User: The target is dTDP-4-dehydrorhamnose 3,5-epimerase from Oxalobacter: MNITNTAIREVKIVNPDVFHDSNGFLIEDFNLETFGKALDHAVEFVDERLIHSGRHELMGLHYQLPPHAQEKLVHVTNGQTFQVAVDLRKSSPDFGKWIGTVVSDENRIRFWVPEGFGHGFVTLSDFADIAIGVTKAFDKESERCIRWDDPALEIDWHGIIAPRVSLKDLEGKLLYEAQVFV

The starting design is a 63-residue minibinder: NEEDRESVERMIKRLKKLKPGQNVEVTLFLDGEEFEFEIPLDDNFEELKKEIIKFLEDYLKSQ

Predicted starting complex, target first:
Amino acid sequence: MNITNTAIREVKIVNPDVFHDSNGFLIEDFNLETFGKALDHAVEFVDERLIHSGRHELMGLHYQLPPHAQEKLVHVTNGQTFQVAVDLRKSSPDFGKWIGTVVSDENRIRFWVPEGFGHGFVTLSDFADIAIGVTKAFDKESERCIRWDDPALEIDWHGIIAPRVSLKDLEGKLLYEAQVFV
Amino acid sequence: NEEDRESVERMIKRLKKLKPGQNVEVTLFLDGEEFEFEIPLDDNFEELKKEIIKFLEDYLKSQ
């Protein structure tokens, strides 16, 4: 596997290795130990979120506050999504900036969302099966949501302007109101 | 509707393959609403998984 930086370097793209056989491609699966070595710190996923999402359904922007802040590794086992990470660290030169990328069963990339970032996605295919490993347990009291359409963020959701969003996520805060990271 | 039915069927398949390893939260978007189920990693993991599968199977029958 190969790990690449995005324009916000803490946000990573994990590219699969490709092996050829007589009939096509054999892709080597993700290895957590190798990934932790590449990040230069140990990574342990303690909880996993399994999501099934339909066309143009949008979830996010989600994060948990300290001491329950999470790192996330996003994988799509079926379908195609546009995954977004937003820098919510007030001290960061990239505060309020975002990275978006397509994550699918065809490109087989994994999307790394570091601590201090909000995470969201929108489903581009008829449906998607998403698995998210997280490094801290789910904690409802520390869980926060920022509006997907906050004008201060200017997120382009891959051209989708009228996504289907849950009532819970529609009640998310605007960035200027939100409790975020230092 | 047919999209919700397919969503449930696919989640049942994922859950049947799920091995204990960590706490799991399952999320579906059904009837325009987000449904969440938790499967803690404890002695009841397989039993709770089976109960969730049964709930989803019953949902399919109600369609």

How does it sit on the target?

Model: Its first strand pairs with a target strand, with Asn23, Glu25 and Thr27 making backbone hydrogen bonds to the target's Val46, Glu48, Leu50 and His52. The binder's Arg14, Leu18 and Val24 gather around target Leu50, while Ser7, on the first helix, hydrogen-bonds to target His52. All structures and effects on binding described here are computed predictions, not laboratory measurements.

User: What happens in the first step, with R14K and N23M?

Model: Arg14, on the first helix, rests against target Leu50. Asn23 pairs with the target's backbone and hydrogen-bonds to its Asp47. The variant ranks worse, so the start remains the working design. No reliable pose emerges, leaving the cause uncertain, though methionine cannot replace asparagine's side-chain hydrogen bond.

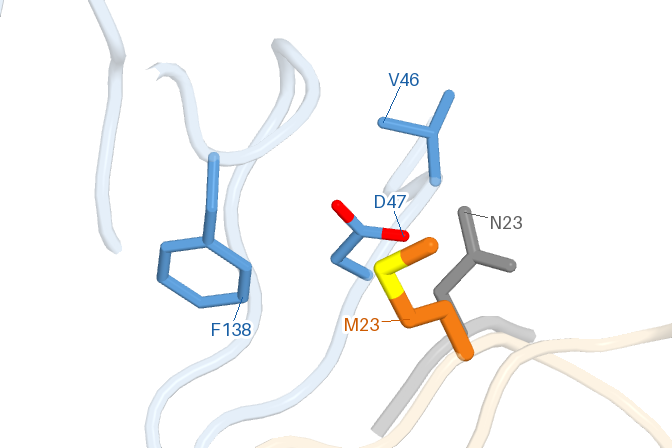
N23M near target Val46, Asp47 and Phe138, with the old side chain gray, the new one orange and target residues blue. In every panel, a dashed line is a polar contact in that particular model; only those that persist from model to model count as bonds in the text.

User: What about Q22N with F29W?

Model: Gln22, in the loop before the first strand, touches target Val46 and Asp47. Phe29, at that strand's far end, lies on target Glu57 and Met59. This pair ranks about the same and is not kept. Asn22 holds only Asp47, while Trp29 trades Met59 for target Arg164, Val165 and Ser166, so gains and losses may cancel.

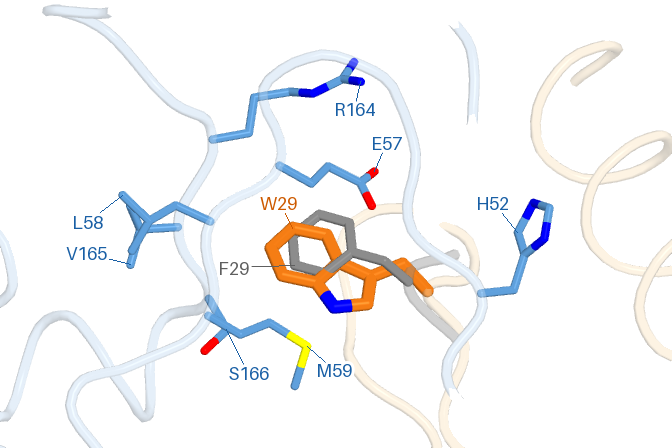
F29W among target residues including Glu57, Met59, Arg164, Val165 and Ser166.

User: How do N23Y and E36Y fare?

Model: Asn23 bonds to target Asp47, and Glu36, on the second strand, only grazes target Lys168. With two tyrosines the design ranks worse, and it cannot be placed with confidence. A bulky ring may fit poorly where a small amide meets Asp47, but either substitution could be responsible.

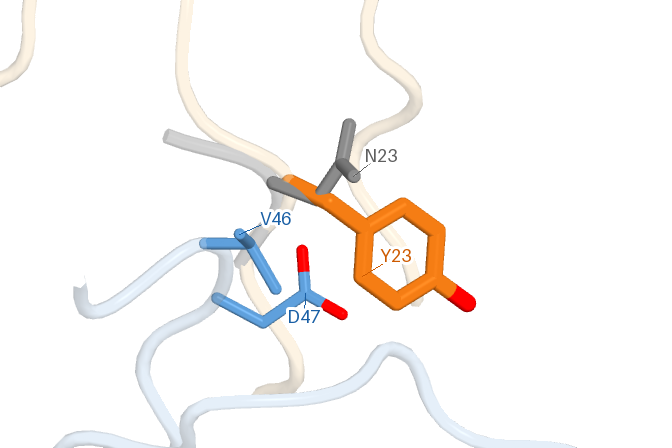
N23Y beside target Val46 and Asp47.

User: And R14M together with V24A?

Model: Arg14 and Val24 both contact target Leu50, from the helix and the strand respectively. The result ranks worse, with no dependable pose to inspect. Plausibly alanine covers the leucine less well, or methionine lacks something arginine's charged tip supplies.

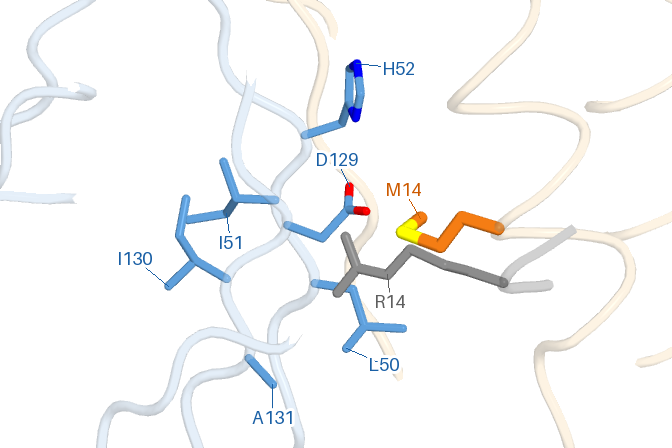
R14M with nearby target residues including Leu50, Ile51, Asp129 and Ile130.

User: What do Q22K and E25M do?

Model: Gln22 touches target Val46 and Asp47. Glu25, in the middle of the paired strand, forms a salt bridge with target Arg49 and leans on Phe138. This variant ranks far better and becomes the working design. Lys22 adds target Phe45, and Met25 keeps the backbone bonds while lying against Arg49 and Phe138. Elsewhere, Phe29 gains target Ile51 and Leu28 leaves target His52. A flexible, uncharged chain may suit the aromatic ring and arginine's hydrocarbon stem better than a carboxylate does, although the two substitutions cannot be credited separately.

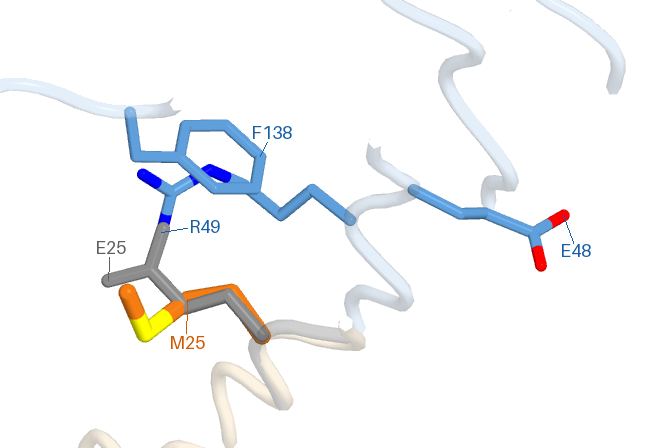
E25M beside target Glu48, Arg49 and Phe138.

User: What comes of E6R and E38K?

Model: Neither Glu6, on the first helix, nor Glu38, on the second strand, has a lasting contact with the target. The design ranks better, and both substitutions are carried forward. The new residues make no lasting contact either, so contacts do not explain the gain. Reducing the binder's negative charge might help.

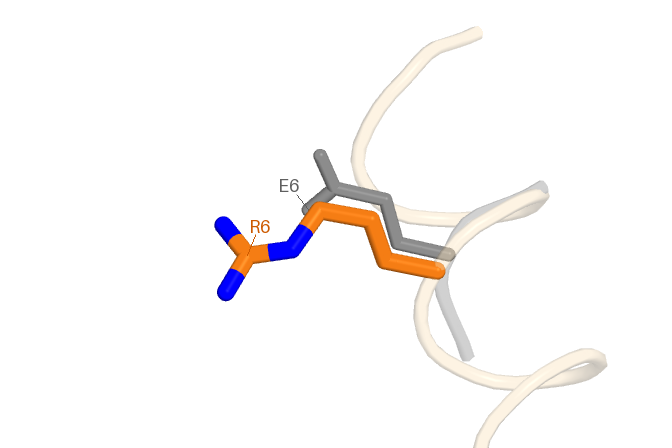
E6R, with no target residue close enough to be drawn.

User: Suppose the step is T27I with F29K.

Model: In the working design, Thr27 hydrogen-bonds to target Arg49 and touches Ile51 and Met59, besides pairing through its backbone. Phe29 contacts target Ile51, Ser53, Glu57 and Met59, with a backbone bond to His52. The changed design ranks far worse and has no trustworthy pose. Losing a hydroxyl and an aromatic ring together probably unsettles this end of the strand.

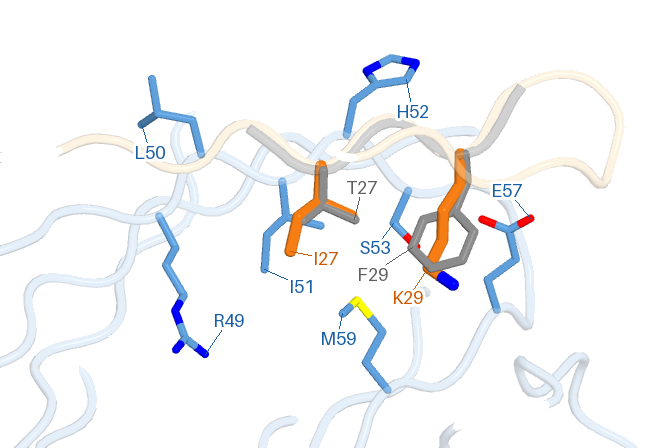
T27I and F29K along target Arg49 through Ser53, with Glu57 and Met59.

User: How about R10E and L15F?

Model: Both lie on the first helix, where Arg10 brushes target Asn78 and Asp129 and Leu15 has no regular target contact. Together they rank far worse. Neither new residue engages the target. Arg14 gains a salt bridge to target Asp129, but Asp4 loses target Phe127 and Leu18 loses target Leu50. The helix may shift, because of an acid near Asp129 or the extra bulk at position 15.

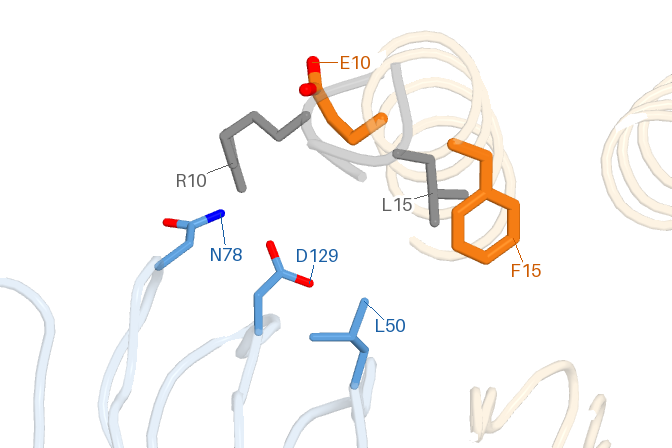
R10E and L15F with target Leu50, Asn78 and Asp129.

User: What is predicted for V24H and T27S?

Model: Val24 sits on target Leu50, and Thr27's side chain reaches target Arg49, Ile51 and Met59. This one ranks worse. His24 keeps Leu50 and adds a hydrogen bond to target Glu48, while Ser27 keeps its hydrogen bonds but loses Met59. Helix contacts also rearrange. The added polar bond seems not to repay the loss of nonpolar packing.

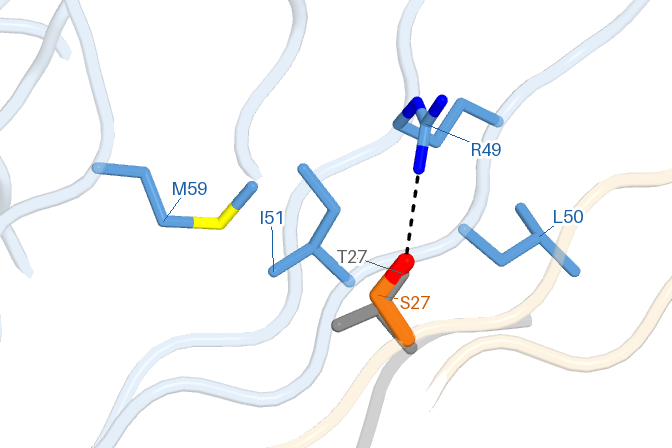
T27S near target Arg49, Leu50, Ile51 and Met59.

User: And if R10M is paired with F29H?

Model: Arg10 skims target Asn78 and Asp129, while Phe29 spreads over target Ile51, Ser53, Glu57 and Met59. The pair ranks worse. Met10 settles against Asn78, and His29 hydrogen-bonds to Glu57 but gives up its other partners. The smaller, more polar ring likely covers this patch less well.

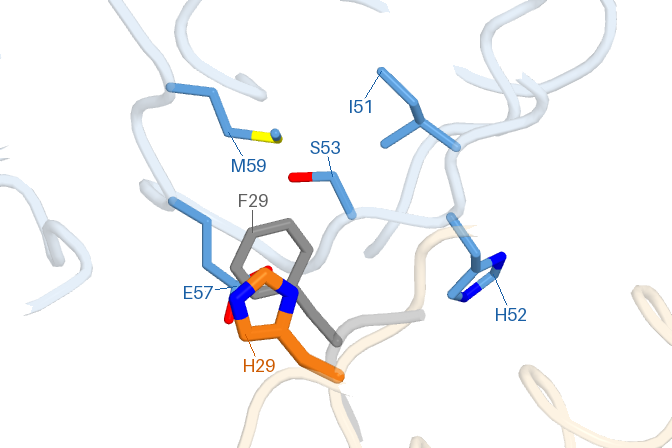
F29H with target Ile51, His52, Ser53, Glu57 and Met59.

User: Where do M25K and F29W land?

Model: Met25 lies against target Arg49 and Phe138, and Phe29 covers the patch around target Ile51 and Met59. Against the working design, this ranks worse. Lys25 finds a salt bridge with target Glu143 but brings a positive charge close to Arg49. Trp29 reaches target Arg164 through Ser166, losing Ile51, Ser53 and the backbone bond to His52. Repulsion and looser strand pairing could both contribute.

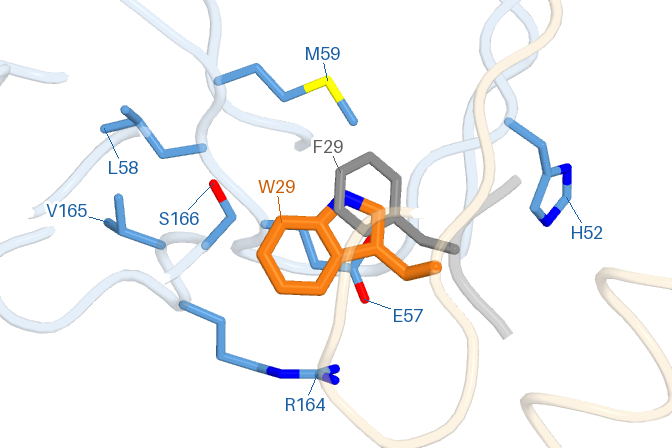
F29W near target residues including His52, Glu57, Met59 and Arg164.

User: What if F29W comes with T27I?

Model: Thr27 supplies a hydrogen bond to target Arg49, and both old residues touch target Ile51 and Met59. That combination ranks far worse. Ile27 keeps the backbone pairing but cannot hydrogen-bond to Arg49, which also loses its salt bridge with binder Glu36. Trp29 again extends toward target Arg164. Disrupted polar contacts around Arg49 are a likely cost, though T27I is not tested alone.

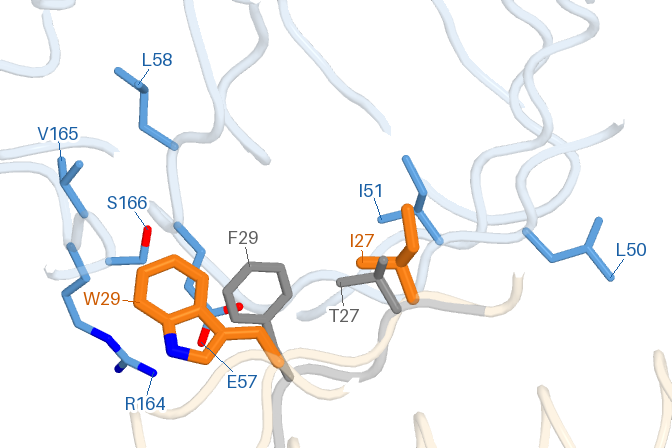
F29W and T27I with target residues including Leu50, Ile51, Glu57 and Arg164.

User: How does the design respond to R14L and E34K?

Model: Arg14 currently rests on target Thr77, and Glu34, on the second strand, lies at the edge of target Ser166 and Lys168. It ranks far worse. Leu14 only grazes target Leu50 and Thr77, as Lys34 does Met59 and Ser166. Such faint contacts explain little, but lost reach at 14 or a positive charge near Lys168 may matter.

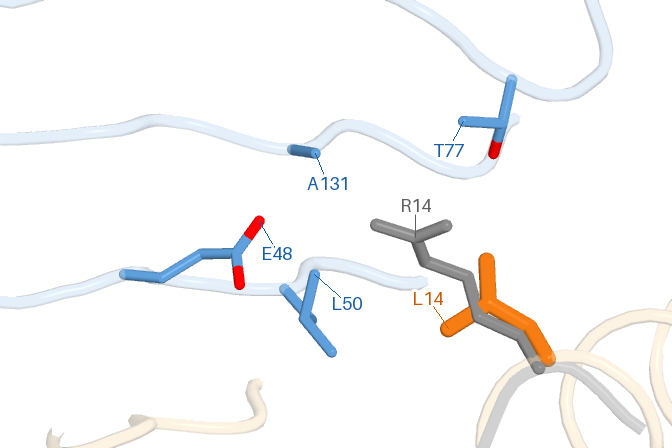
R14L near target Glu48, Leu50, Thr77 and Ala131.

User: What about N23W and M25I?

Model: Both positions pair with the target strand, with Asn23 also bonding to target Asp47 and Met25 touching Arg49 and Phe138. The variant ranks far worse, and its placement is unresolved. Tryptophan may be too large beside Asp47, and branched isoleucine may lack methionine's reach.

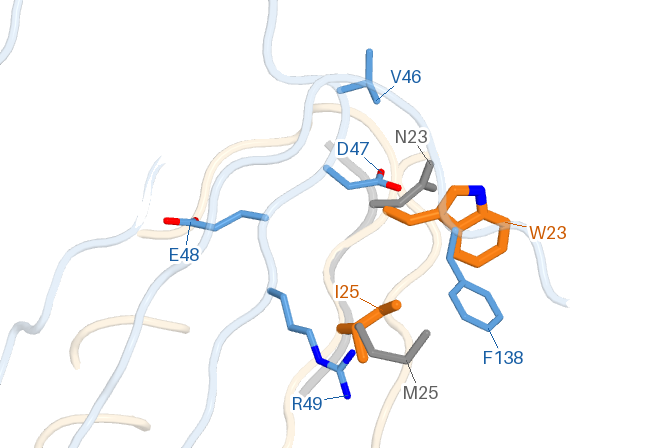
M25I and N23W beside target Val46 through Arg49 and Phe138.

User: What follows from S7A and V24I?

Model: Ser7 now touches target Phe127, and Val24 sits on target Leu50. This step ranks better and gives the new working design. Ile24 stays on Leu50, while Ala7 and Arg10 meet target His52. Binder Glu3 gains a salt bridge to target Arg164, though it nears the like-charged Glu57, and Phe29 loses target Ser53 and its backbone bond to His52. Fuller cover of Leu50 and a snugger helix are both plausible reasons.

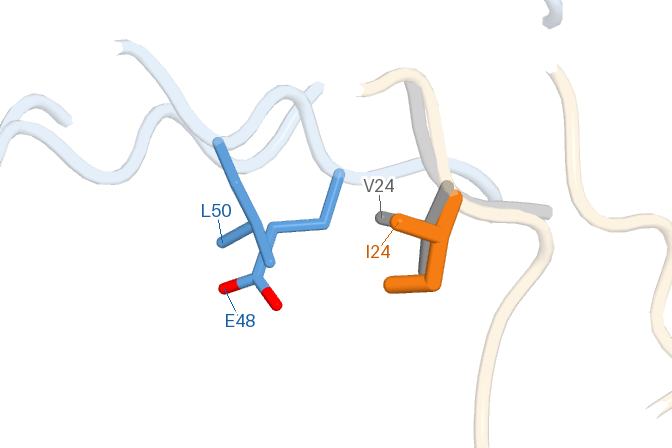
V24I beside target Glu48 and Leu50.

User: And E3D with E34Q?

Model: Glu3, early in the first helix, forms a salt bridge with target Arg164, and Glu34 now forms one with target Lys168. The ranking is essentially unchanged, so the working design stays. Asp3 has no steady partner, while Gln34 touches target Met59 and hydrogen-bonds to Ser166 and Asp169. These bonds may offset the lost salt bridges.

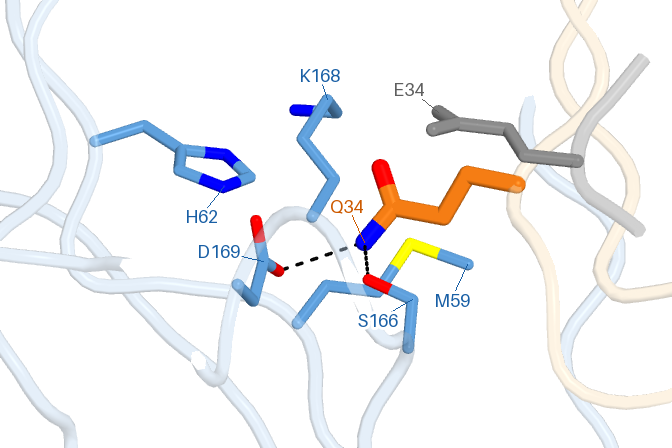
E34Q among target Met59, His62, Ser166, Lys168 and Asp169.

User: How do R14V and M25K compare?

Model: Arg14 now lies on target Leu50, bonds to the backbone of Ile51 and Ile130, and forms a salt bridge with Asp129. Met25 still touches target Arg49 and Phe138. With both replaced, the design ranks far worse. Val14 hardly reaches Leu50 and Asp129, and Lys25 again puts its charge beside Arg49. Arginine's lost network and that repulsion probably add up.

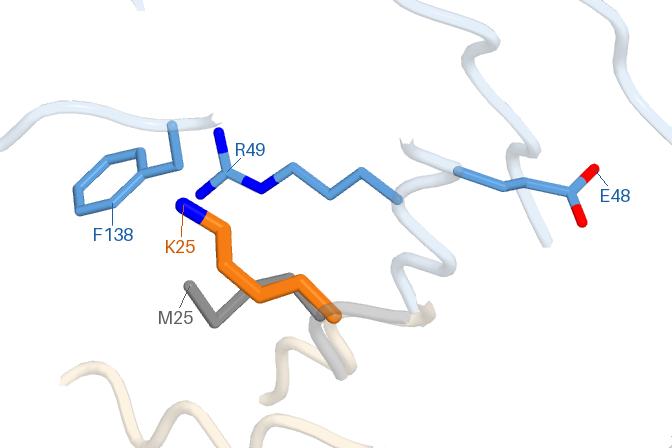
M25K beside target Glu48, Arg49 and Phe138.

User: Which design is best overall?

Model: The one carrying E6R, S7A, Q22K, V24I, E25M and E38K. It ranks far better than the start, and its interface is predicted with confidence. Its sequence is: NEEDRRAVERMIKRLKKLKPGKNIMVTLFLDGEEFEFKIPLDDNFEELKKEIIKFLEDYLKSQ

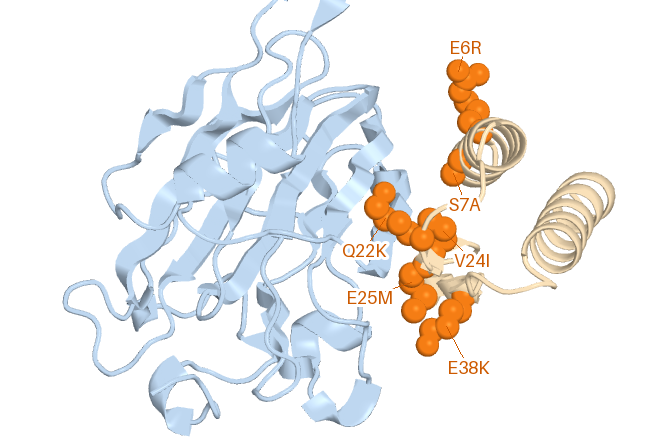
The whole final complex, with the target pale blue, the binder pale orange and side chains that differ from the start as orange spheres.

User: What does this target want from a binder?

Model: The predictions favor a strand that pairs with the target's backbone from Glu48 to His52. Along it they favor a small amide at 23 for target Asp47, a branched hydrophobic residue at 24 for Leu50, and flexible, uncharged methionine at 25 against Arg49 and Phe138. Threonine at 27 offers both a hydroxyl for target Arg49 and packing against Ile51, and phenylalanine at 29 covers Met59. On the helix, they favor a small residue at 7 beside target His52 and arginine at 14 reaching Asp129. Lysine at 22 and positive residues at 6 and 38 also accompany gains.

They disfavor larger residues at 23, alanine or histidine at 24, lysine at 25, isoleucine or serine at 27, lysine or histidine at 29, and replacing Arg10 or Arg14. Because substitutions always come in pairs here, each single-position preference is an inference.